The target was a bacterial protein, putative virulence-associated protein D.

Target sequence (residues written without a prefix): MSSQVLHQELITPPIAYSLNFNRFTNQREVGRVYAIAFDMDIESLKQNYGDPYNNAYAEIRKVLQSHGFSPQQGSVYFGDSTVNAVTCVLAAQDLAKKLPWFAESVRDIRMLRIEEFNDLGPAVQSG

Starting antibody Fv (heavy chain H: and light chain L:, each numbered sequentially): VH: QVQLVQSGAEVKKPGASVKVSCKASGYTYDGYDVNWMRQAPGQGLEWMGWINPPLGRTTYADKFQGRVTFTLDTSISTAYMELSRLRSDDTAVYYCAREFSAVEDEQYWGQGTLVTVSS VL: DVVMTQSPLSLPVTLGQPASISCRSSQSLQDDYGLNELHWYLQKPGQSPQLLIYLAYNRASGVPDRFSGSGSGTDFTLKISRVEAEDVGVYYCMQEFNGIPTFGQGTKLEIK

Folding the sequences together gives this model.
């Protein structure tokens, strides 16, 4: 058996096995998650959406949740196990289609492929 | 003129299945979630789940997982809810609805379908 | 699941008088942007539910200004400043903060 075939079999990610065994904390943690992160231009949002401009974020949340994304923190949304790169593209297109103010108000929107998602809370707590 | 028109009332025996249709007119099921709710006589509203076009992504409430199936036929603009292994406590008015959260579009609910389960 | 608890469950009101309905959630409905994902629906007799207030404070299109919403976090209130005959029905609060909607039990408003 060639070393390349053996290497391929050994590439089975230990992170995936570790996450499976740590499923008692299971709310967040499957390796290889696709995510969408965005940043709105507030002045553009005030102009194109209007006031109260914060309501716009609820509309964005609804569209993203319909595509299998859940908010993690602020404007970062993680996809569930059915979400892939195509889902991310479709969700971004759907934002622009359903929310006519979105394209002119977004400063940045990215698809991320998350290999690890680790809680650093213990690191800042000194305990 | 957006409307959701549901199929007519049904009477079923315990153990049977029922399939309720929800036909859109004035638009196609294009990118909007279809939610299903029910309301037992004299009771409040209970969410059963949703289906998201275009991928047919479904989410079912835990109570109904394993007994309910949502499907969508975009060629005739019709959503379906099928509930199996019916019991008498499944007697309710079943509703379809497009969107819950406030957006610039109006929310639309079907007129409701009474399903009666009796021996 | 997020549990929504309404009070009162039955609300007889004299025409022209104010009415108030309380809704409490089992966890905060406030997101990172300070939005409260709490909505109010009215189901008039023989009709499907219709949206009344969204995001705790905002009246849906066509809703009279005698309806208002207030509250935050876990405690929310719907107020009707002057009840009219057309306001009869069952009022529901609803949340979908985590993408899974849950409804309160309903408050039946009747004219006494």
């Amino acid at each position: 058996m060639s070393s390349q075939v053996l290497h391929q079999e050994l590439i089975t990610p230990p992170i995936a096995y570790s996450l499976n065994f740590n499923r008692f904390t299971n709310q967040r943690e499957v390796g290889r998650v696709y995510a969408i992160a965005f940043d709105m231009d507030i002045e553009s949002l005030k102009q194109n959406y209007g006031d109260p401009y914060n309501n716009a974020y609820a509309e964005i949340r609804k569209v993203l949740q319909s595509h299998g994304f859940s908010p993690q923190q602020g404007s970062v949304y993680f996809g569930d196990s059915t979400v892939n790169a195509v889902t991310c593209v479709l969700a971004a297109q759907d934002l622009a289609k359903k929310l006519p103010w979105f394209a002119e108000s977004v400063r940045d929107i990215r698809m991320l492929r998350i290999e690890e998602f680790n809680d650093l809370g213990p690191a800042v707590q000194s305990g | 003129q957006v409307q959701l028109v549901q199929s007519g009332a049904e009477v079923k025996k315990p153990g049977a299945s029922v399939k309720v249709s929800c036909k859109a007119s004035g638009y196609t099921y294009d990118g909007y979630d279809v939610n299903w709710m029910r309301q037992a006589p004299g009771q409040g509203l209970e969410w059963m789940g949703w289906i998201n076009p275009p991928l047919g992504r479904t989410t079912y409430a835990d109570k109904f997982q394993g007994r309910v199936t949502f499907t969508l036929d975009t060629s005739i603009s019709t959503a379906y809810m099928e509930l199996s292994r019916l019991r008498s406590d499944d007697t309710a008015v079943y509703y379809c609805a497009r969107e819950f959260s406030a957006v610039e579009d109006e929310q639309y609910w079907g007129q409701g379908t009474l399903v009666t389960v009796s021996s | 699941d997020v549990v929504m608890t309404q009070s009162p469950l039955s609300l007889p009101v004299t025409l022209g008088q104010p009415a108030s309905i309380s809704c409490r959630s089992s966890q905060s409905l406030q997101d990172d942007y300070g939005l409260n994902e709490l909505h109010w629906y009215l189901q008039k007799p023989g009709q499907s539910p219709q949206l009344l207030i969204y995001l705790a404070y905002n009246r849906a299109s066509g809703v009279p200004d005698r309806f208002s919403g207030s509250g935050s976090g876990t405690d929310f209130t719907l107020k009707i400043s002057r009840v009219e005959a057309e306001d009869v029905g069952v009022y529901y609060c609803m949340q979908e903060f985590n993408g899974i909607p849950t409804f309160g039990q309903g408050t039946k408003l009747e004219i006494k």

All structures came from a model, and all effects on binding were predicted from them rather than measured.

Trial 1 combined L:Y54H in the framework with L:G99L in CDR-L3. The tyrosine only grazed the target's Asn55, and the glycine its Gln65. Computed binding fell sharply. The model found no reliable pose, so the cause stayed uncertain, though leucine may have crowded a spot suited to glycine.

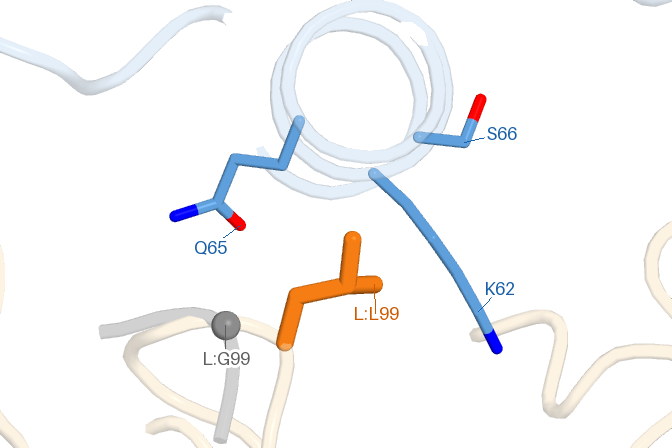
L:G99L beside Lys62, Gln65 and Ser66, with the old residue in gray, the new side chain in orange and target residues in blue. Each close-up shows one of several predicted models, with close polar atoms joined by dashes; the text goes by what most predictions agree on, which may be fewer bonds.

Trial 2 made the replacement L:L55K in CDR-L2, where leucine rested against the target's helical Asn55 and Ala58. The variant came out far behind in the prediction. It could not be placed with confidence; a long, charged side chain probably suited this small packing surface poorly.

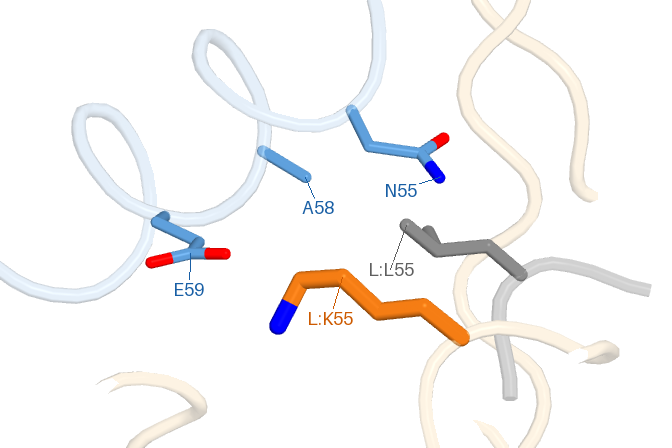
L:L55K with target Asn55, Ala58 and Glu59.

Trial 3 tested H:R57L in CDR-H2. The arginine lay against His67 and Gly68, formed a salt bridge with Asp80 and hydrogen-bonded to Thr82. The replacement was expected to reduce affinity greatly. No dependable complex emerged, plausibly because leucine offered neither a positive charge nor a side-chain hydrogen-bond donor.

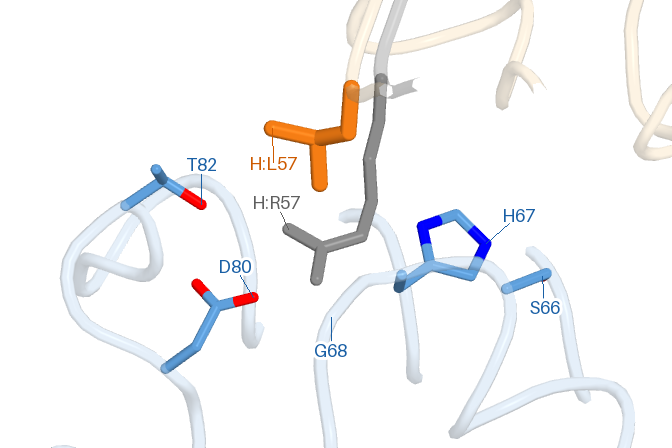
H:R57L with target Ser66, His67, Gly68, Asp80 and Thr82.

Trial 4 paired H:E104K in CDR-H3 with L:Y33H in CDR-L1. The glutamate brushed Glu59, while the tyrosine packed against Tyr57 and Gly74, hydrogen-bonded to Ser75 and used its own backbone to bond to Asn54. Computed binding went up, and this became the working design. H:Lys104 now leaned on Tyr49, and L:His33 kept the tyrosine's contacts except a bond to the backbone of Ser75. Removing a negative charge near Glu59 may have helped, but neither replacement was tested alone.

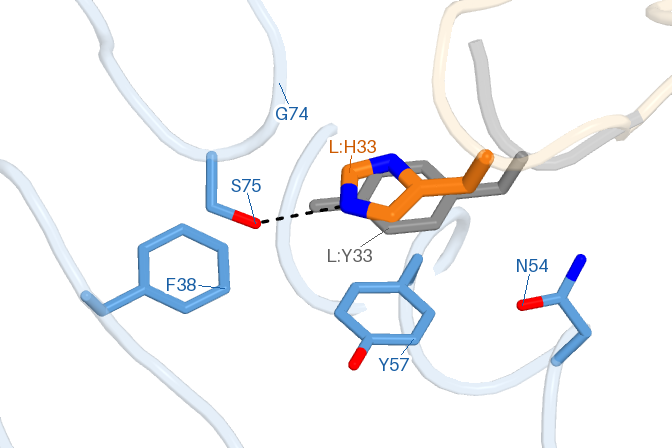
L:Y33H with target Phe38, Asn54, Tyr57, Gly74 and Ser75.

Trial 5 introduced H:N52H and H:R57N, both in CDR-H2. H:Asn52 hydrogen-bonded to the backbone and side chain of Ser66, and H:Arg57 reached His67, Gly68, Asp80 and Thr82. By the model, the variant was less likely to bind than the working design. H:His52 packed against Ser66 and bonded to His67 and Asp94, but H:Asn57 only skimmed Ser66, and L:His33 left Gly74. The new bonds apparently did not make up for those lost.

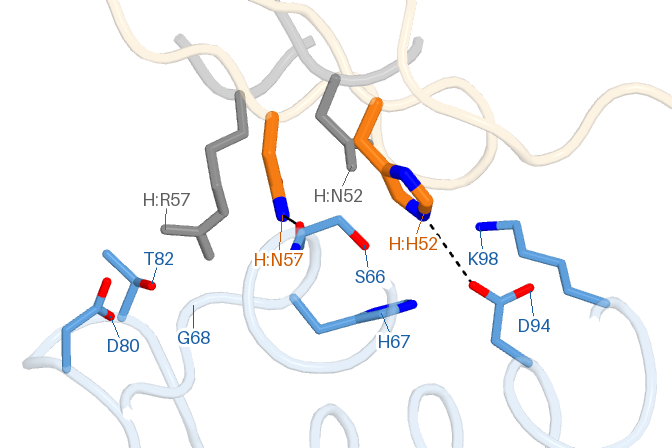
H:N52H and H:R57N with target Ser66, His67, Gly68, Asp80, Thr82, Asp94 and Lys98.

Trial 6 applied L:G99N alone to the CDR-L3 glycine that lightly touched Gln65. Computed binding dropped steeply. There was no trustworthy pose to inspect. Taken with trial 1, this suggested that the loop needed glycine's small size or backbone freedom.

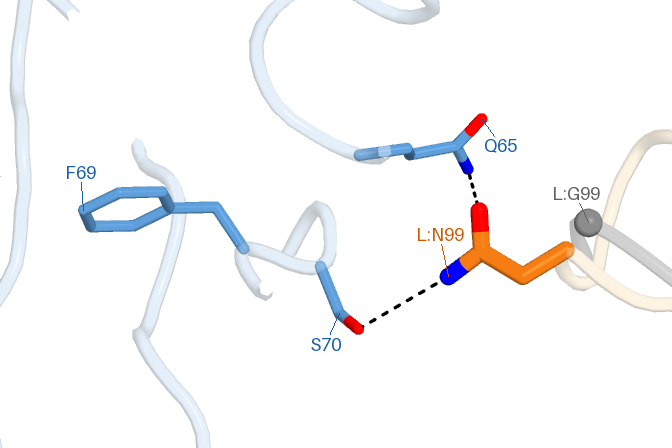
L:G99N with target Gln65, Phe69 and Ser70.

Trial 7 joined H:D33R in CDR-H1 with L:D32N in CDR-L1. H:Asp33 scarcely reached Ser66, while L:Asp32 sat against Gly74 and hydrogen-bonded to its backbone. The prediction came out about level, and neither replacement was kept. H:Arg33 packed against Ser66, and L:Asn32 preserved the Gly74 contacts, which therefore seemed not to require a charge.

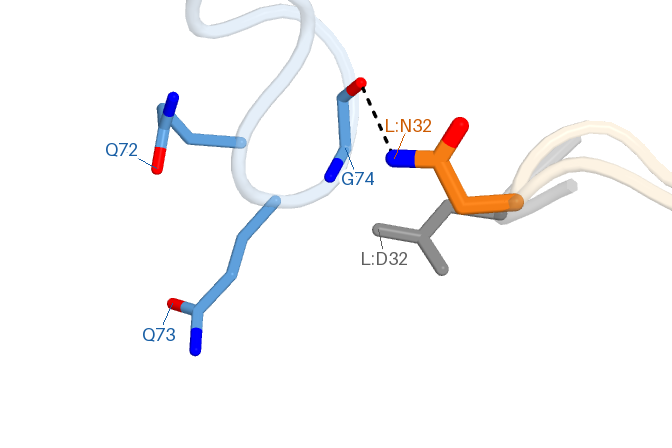
L:D32N with target Gln72, Gln73 and Gly74.

Trial 8 combined H:R57N with L:E96D in CDR-L3. The arginine held its site from His67 to Asp80 and Thr82, and the glutamate formed a salt bridge with Lys62. The pair was expected to reduce affinity. H:Asn57 made only glancing contact with Ser66 and His67, L:Asp96 had no stable partner, and L:His33 lost Gly74. Both new side chains were probably too short for the old sites, though their separate costs were unknown.

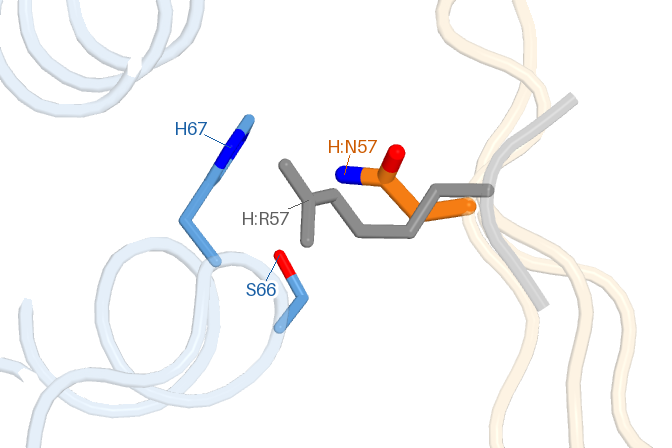
H:R57N with target Ser66 and His67, the old binder superimposed on the new pose.

Trial 9 tested H:R57S with L:H33Q. Besides the arginine that bridged to Asp80, this replaced the histidine that lay against Tyr57 and Gly74 and bonded to Asn54 and Ser75. The model rated the variant far less likely to bind. With no credible pose, the loss could not be divided between the arginine's polar contacts and the histidine's ring packing.

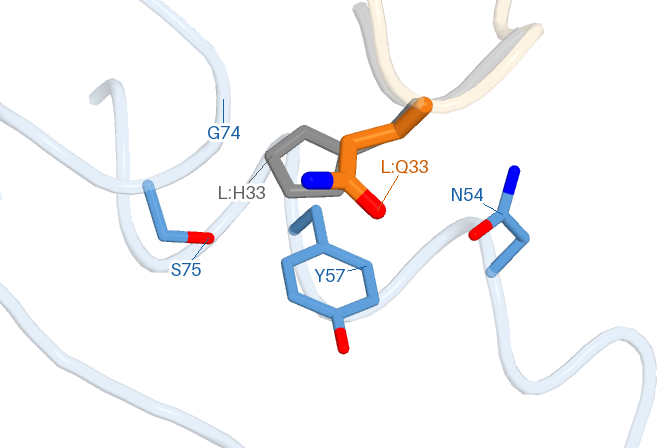
L:H33Q with target Asn54, Tyr57, Gly74 and Ser75, the variant superimposed on the earlier design's pose.

Trial 10 made H:K104R at the CDR-H3 lysine that rested on Tyr49. Computed binding hardly moved, so the lysine stayed. The arginine found no lasting contact and L:His33 slipped off Gly74, suggesting that neither lost contact mattered much.

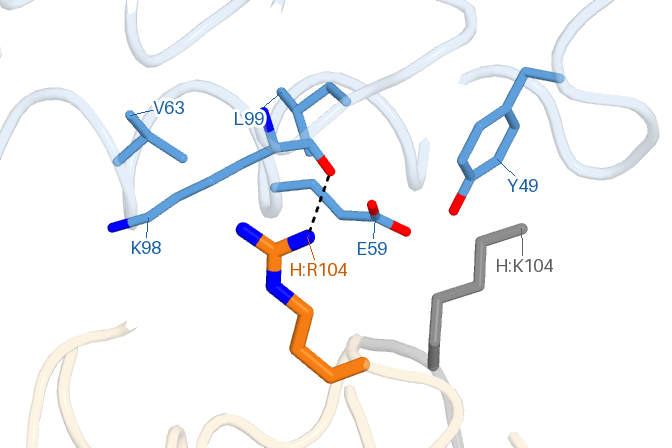
H:K104R with target Tyr49, Glu59, Val63, Lys98 and Leu99.

Trial 11 put H:S101N and H:K104R together in CDR-H3, where the serine grazed Lys62 and the lysine touched Tyr49. Expected affinity was essentially unchanged, and the working design stood. H:Asn101 brushed the target's Lys62 and Leu99, while H:Arg104 packed against Tyr49 and formed a salt bridge with Glu59. That bridge brought no evident gain, perhaps because pairing the charges also cost them contact with water.

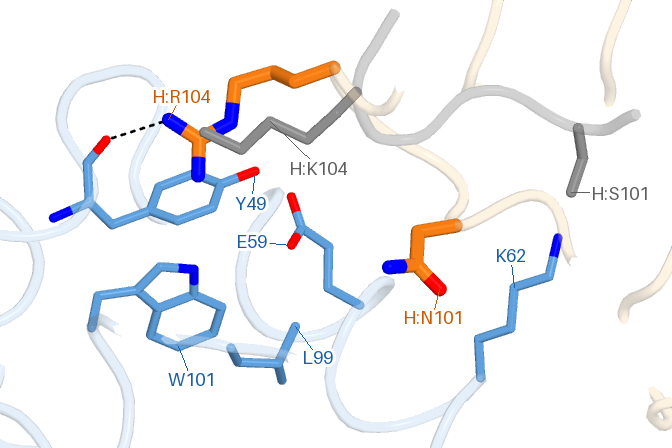
H:K104R and H:S101N with target Tyr49, Glu59, Lys62, Leu99 and Trp101.

Trial 12 used H:R57T alone, replacing the partner of His67, Gly68, Asp80 and Thr82. It came out behind in the prediction. Threonine made no consistent contact with the target. Like leucine, asparagine and serine, it lacked arginine's reach and charge, which likely explained the pattern at this position.

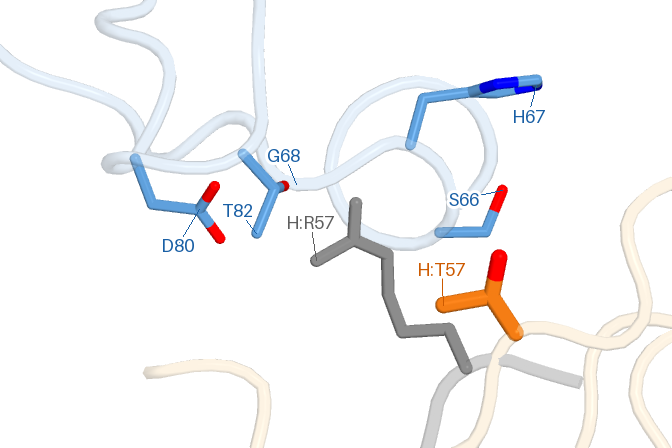
H:R57T with target Ser66, His67, Gly68, Asp80 and Thr82.

Trial 13 introduced L:E37Y in CDR-L1, where glutamate formed a salt bridge with Arg61. The replacement was expected to enhance affinity and entered the working design. The tyrosine packed against Ala58 and Arg61, although L:His33 lost Gly74. A broad ring probably covered this helix face better than a carboxylate, while L:Asp31 still paired with the charge of Arg61.

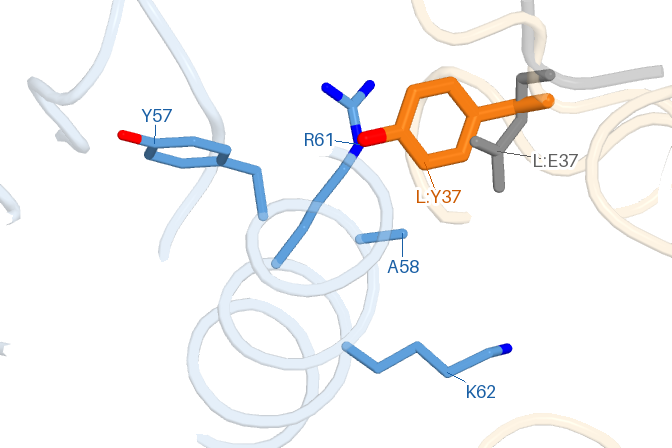
L:E37Y with target Tyr57, Ala58, Arg61 and Lys62.

Trial 14 paired H:E99Y in CDR-H3 with L:D31N in CDR-L1. The glutamate lay along Lys62 and formed a salt bridge with it, and the aspartate bridged to Arg61. Computed binding went down. H:Tyr99 kept only the packing, and L:Asn31 had no regular partner. Elsewhere, L:His33 gained packing against Ser75 and L:Glu96 a backbone hydrogen bond to Arg61, but bonds from H:Gly31 to Lys98 and from H:Asn52 to the Ser66 side chain disappeared. Neutralizing acids opposite this basic patch was the likely cost, though neither replacement was isolated.

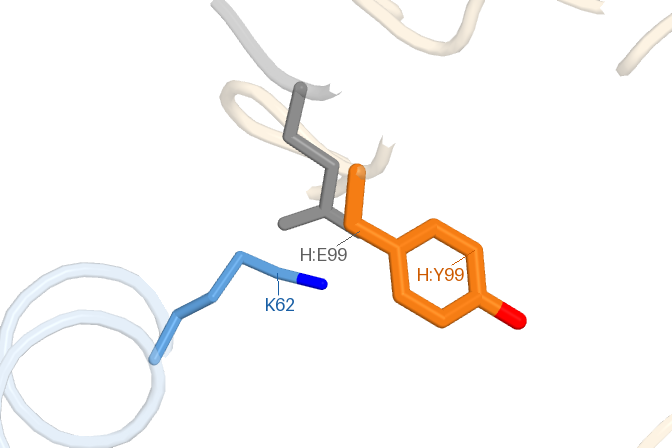
H:E99Y with target Lys62.

Trial 15 tested H:A102V at a CDR-H3 alanine with no persistent target contact. By the model, the variant was about as likely to bind as the working design, and it was not adopted. Valine reached Ala58 while H:Lys104 came away from Tyr49, possibly an even exchange.

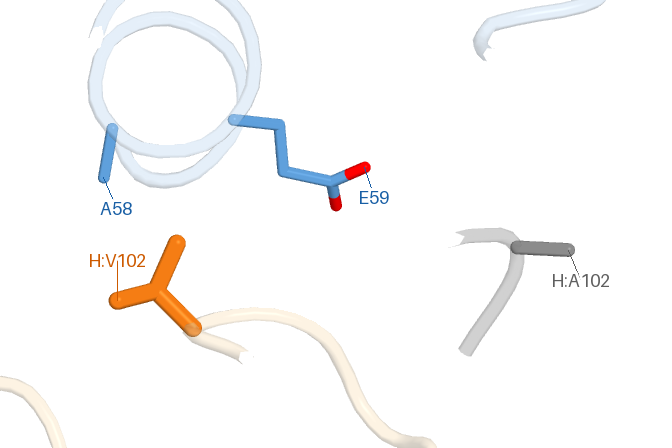
H:A102V with target Ala58 and Glu59, the old binder superimposed on the new pose.

Trial 16 made H:E99D, shortening the acid that packed and paired with Lys62. The prediction was roughly a tie, so glutamate remained. Aspartate kept the packing and the salt bridge, although H:Asn52 no longer packed against Ser66, nor H:Arg57 against Gly68. Charge seemed to matter more than length here.

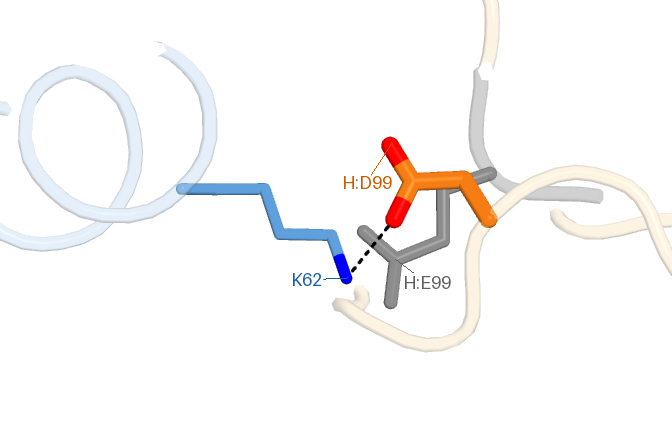
H:E99D with target Lys62.

The best design overall was that of trial 13, carrying H:E104K, L:Y33H and L:E37Y. It came out far ahead of the start in the prediction, with moderate confidence in its modelled interface.

Final sequences: VH: QVQLVQSGAEVKKPGASVKVSCKASGYTYDGYDVNWMRQAPGQGLEWMGWINPPLGRTTYADKFQGRVTFTLDTSISTAYMELSRLRSDDTAVYYCAREFSAVKDEQYWGQGTLVTVSS VL: DVVMTQSPLSLPVTLGQPASISCRSSQSLQDDHGLNYLHWYLQKPGQSPQLLIYLAYNRASGVPDRFSGSGSGTDFTLKISRVEAEDVGVYYCMQEFNGIPTFGQGTKLEIK

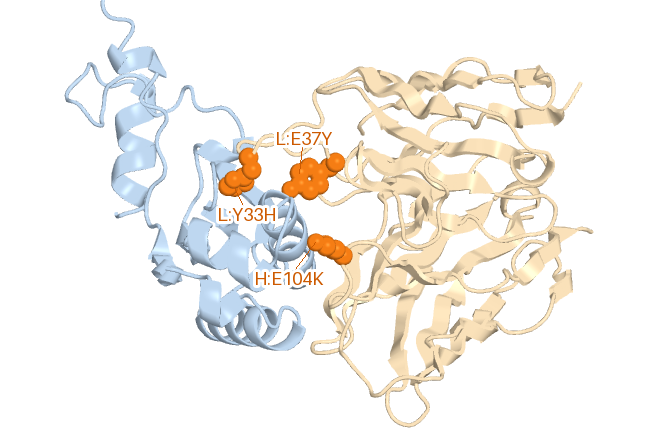
The whole final complex, with the target in pale blue, the binder in pale orange and the side chains from H:E104K, L:Y33H and L:E37Y as orange spheres.

The predictions favored a binder that combined packing on the target's helical surface with well-placed charges. The clearest preference was for the long, positive H:Arg57, which reached Asp80 and Thr82. Around Ala58, uncharged packing side chains were favored: leucine at L:55 and an aromatic tyrosine at L:37. The basic Arg61 and Lys62 were met by acids at L:31, L:96 and H:99, with either acid tolerated at H:99, though the case for keeping these came from paired replacements. Lysine at H:104 and histidine at L:33 were favored together, and arginine served about equally at H:104.

The predictions argued against shorter, neutral residues at H:57, lysine at L:55, larger residues in place of L:Gly99, and neutralizing H:99 and L:31 together. Extra contacts at H:33, H:102 or through H:Arg104 brought no clear computed gain, so the priority was to cover Ala58 and Arg61 while keeping charged partners for Arg61, Lys62 and Asp80.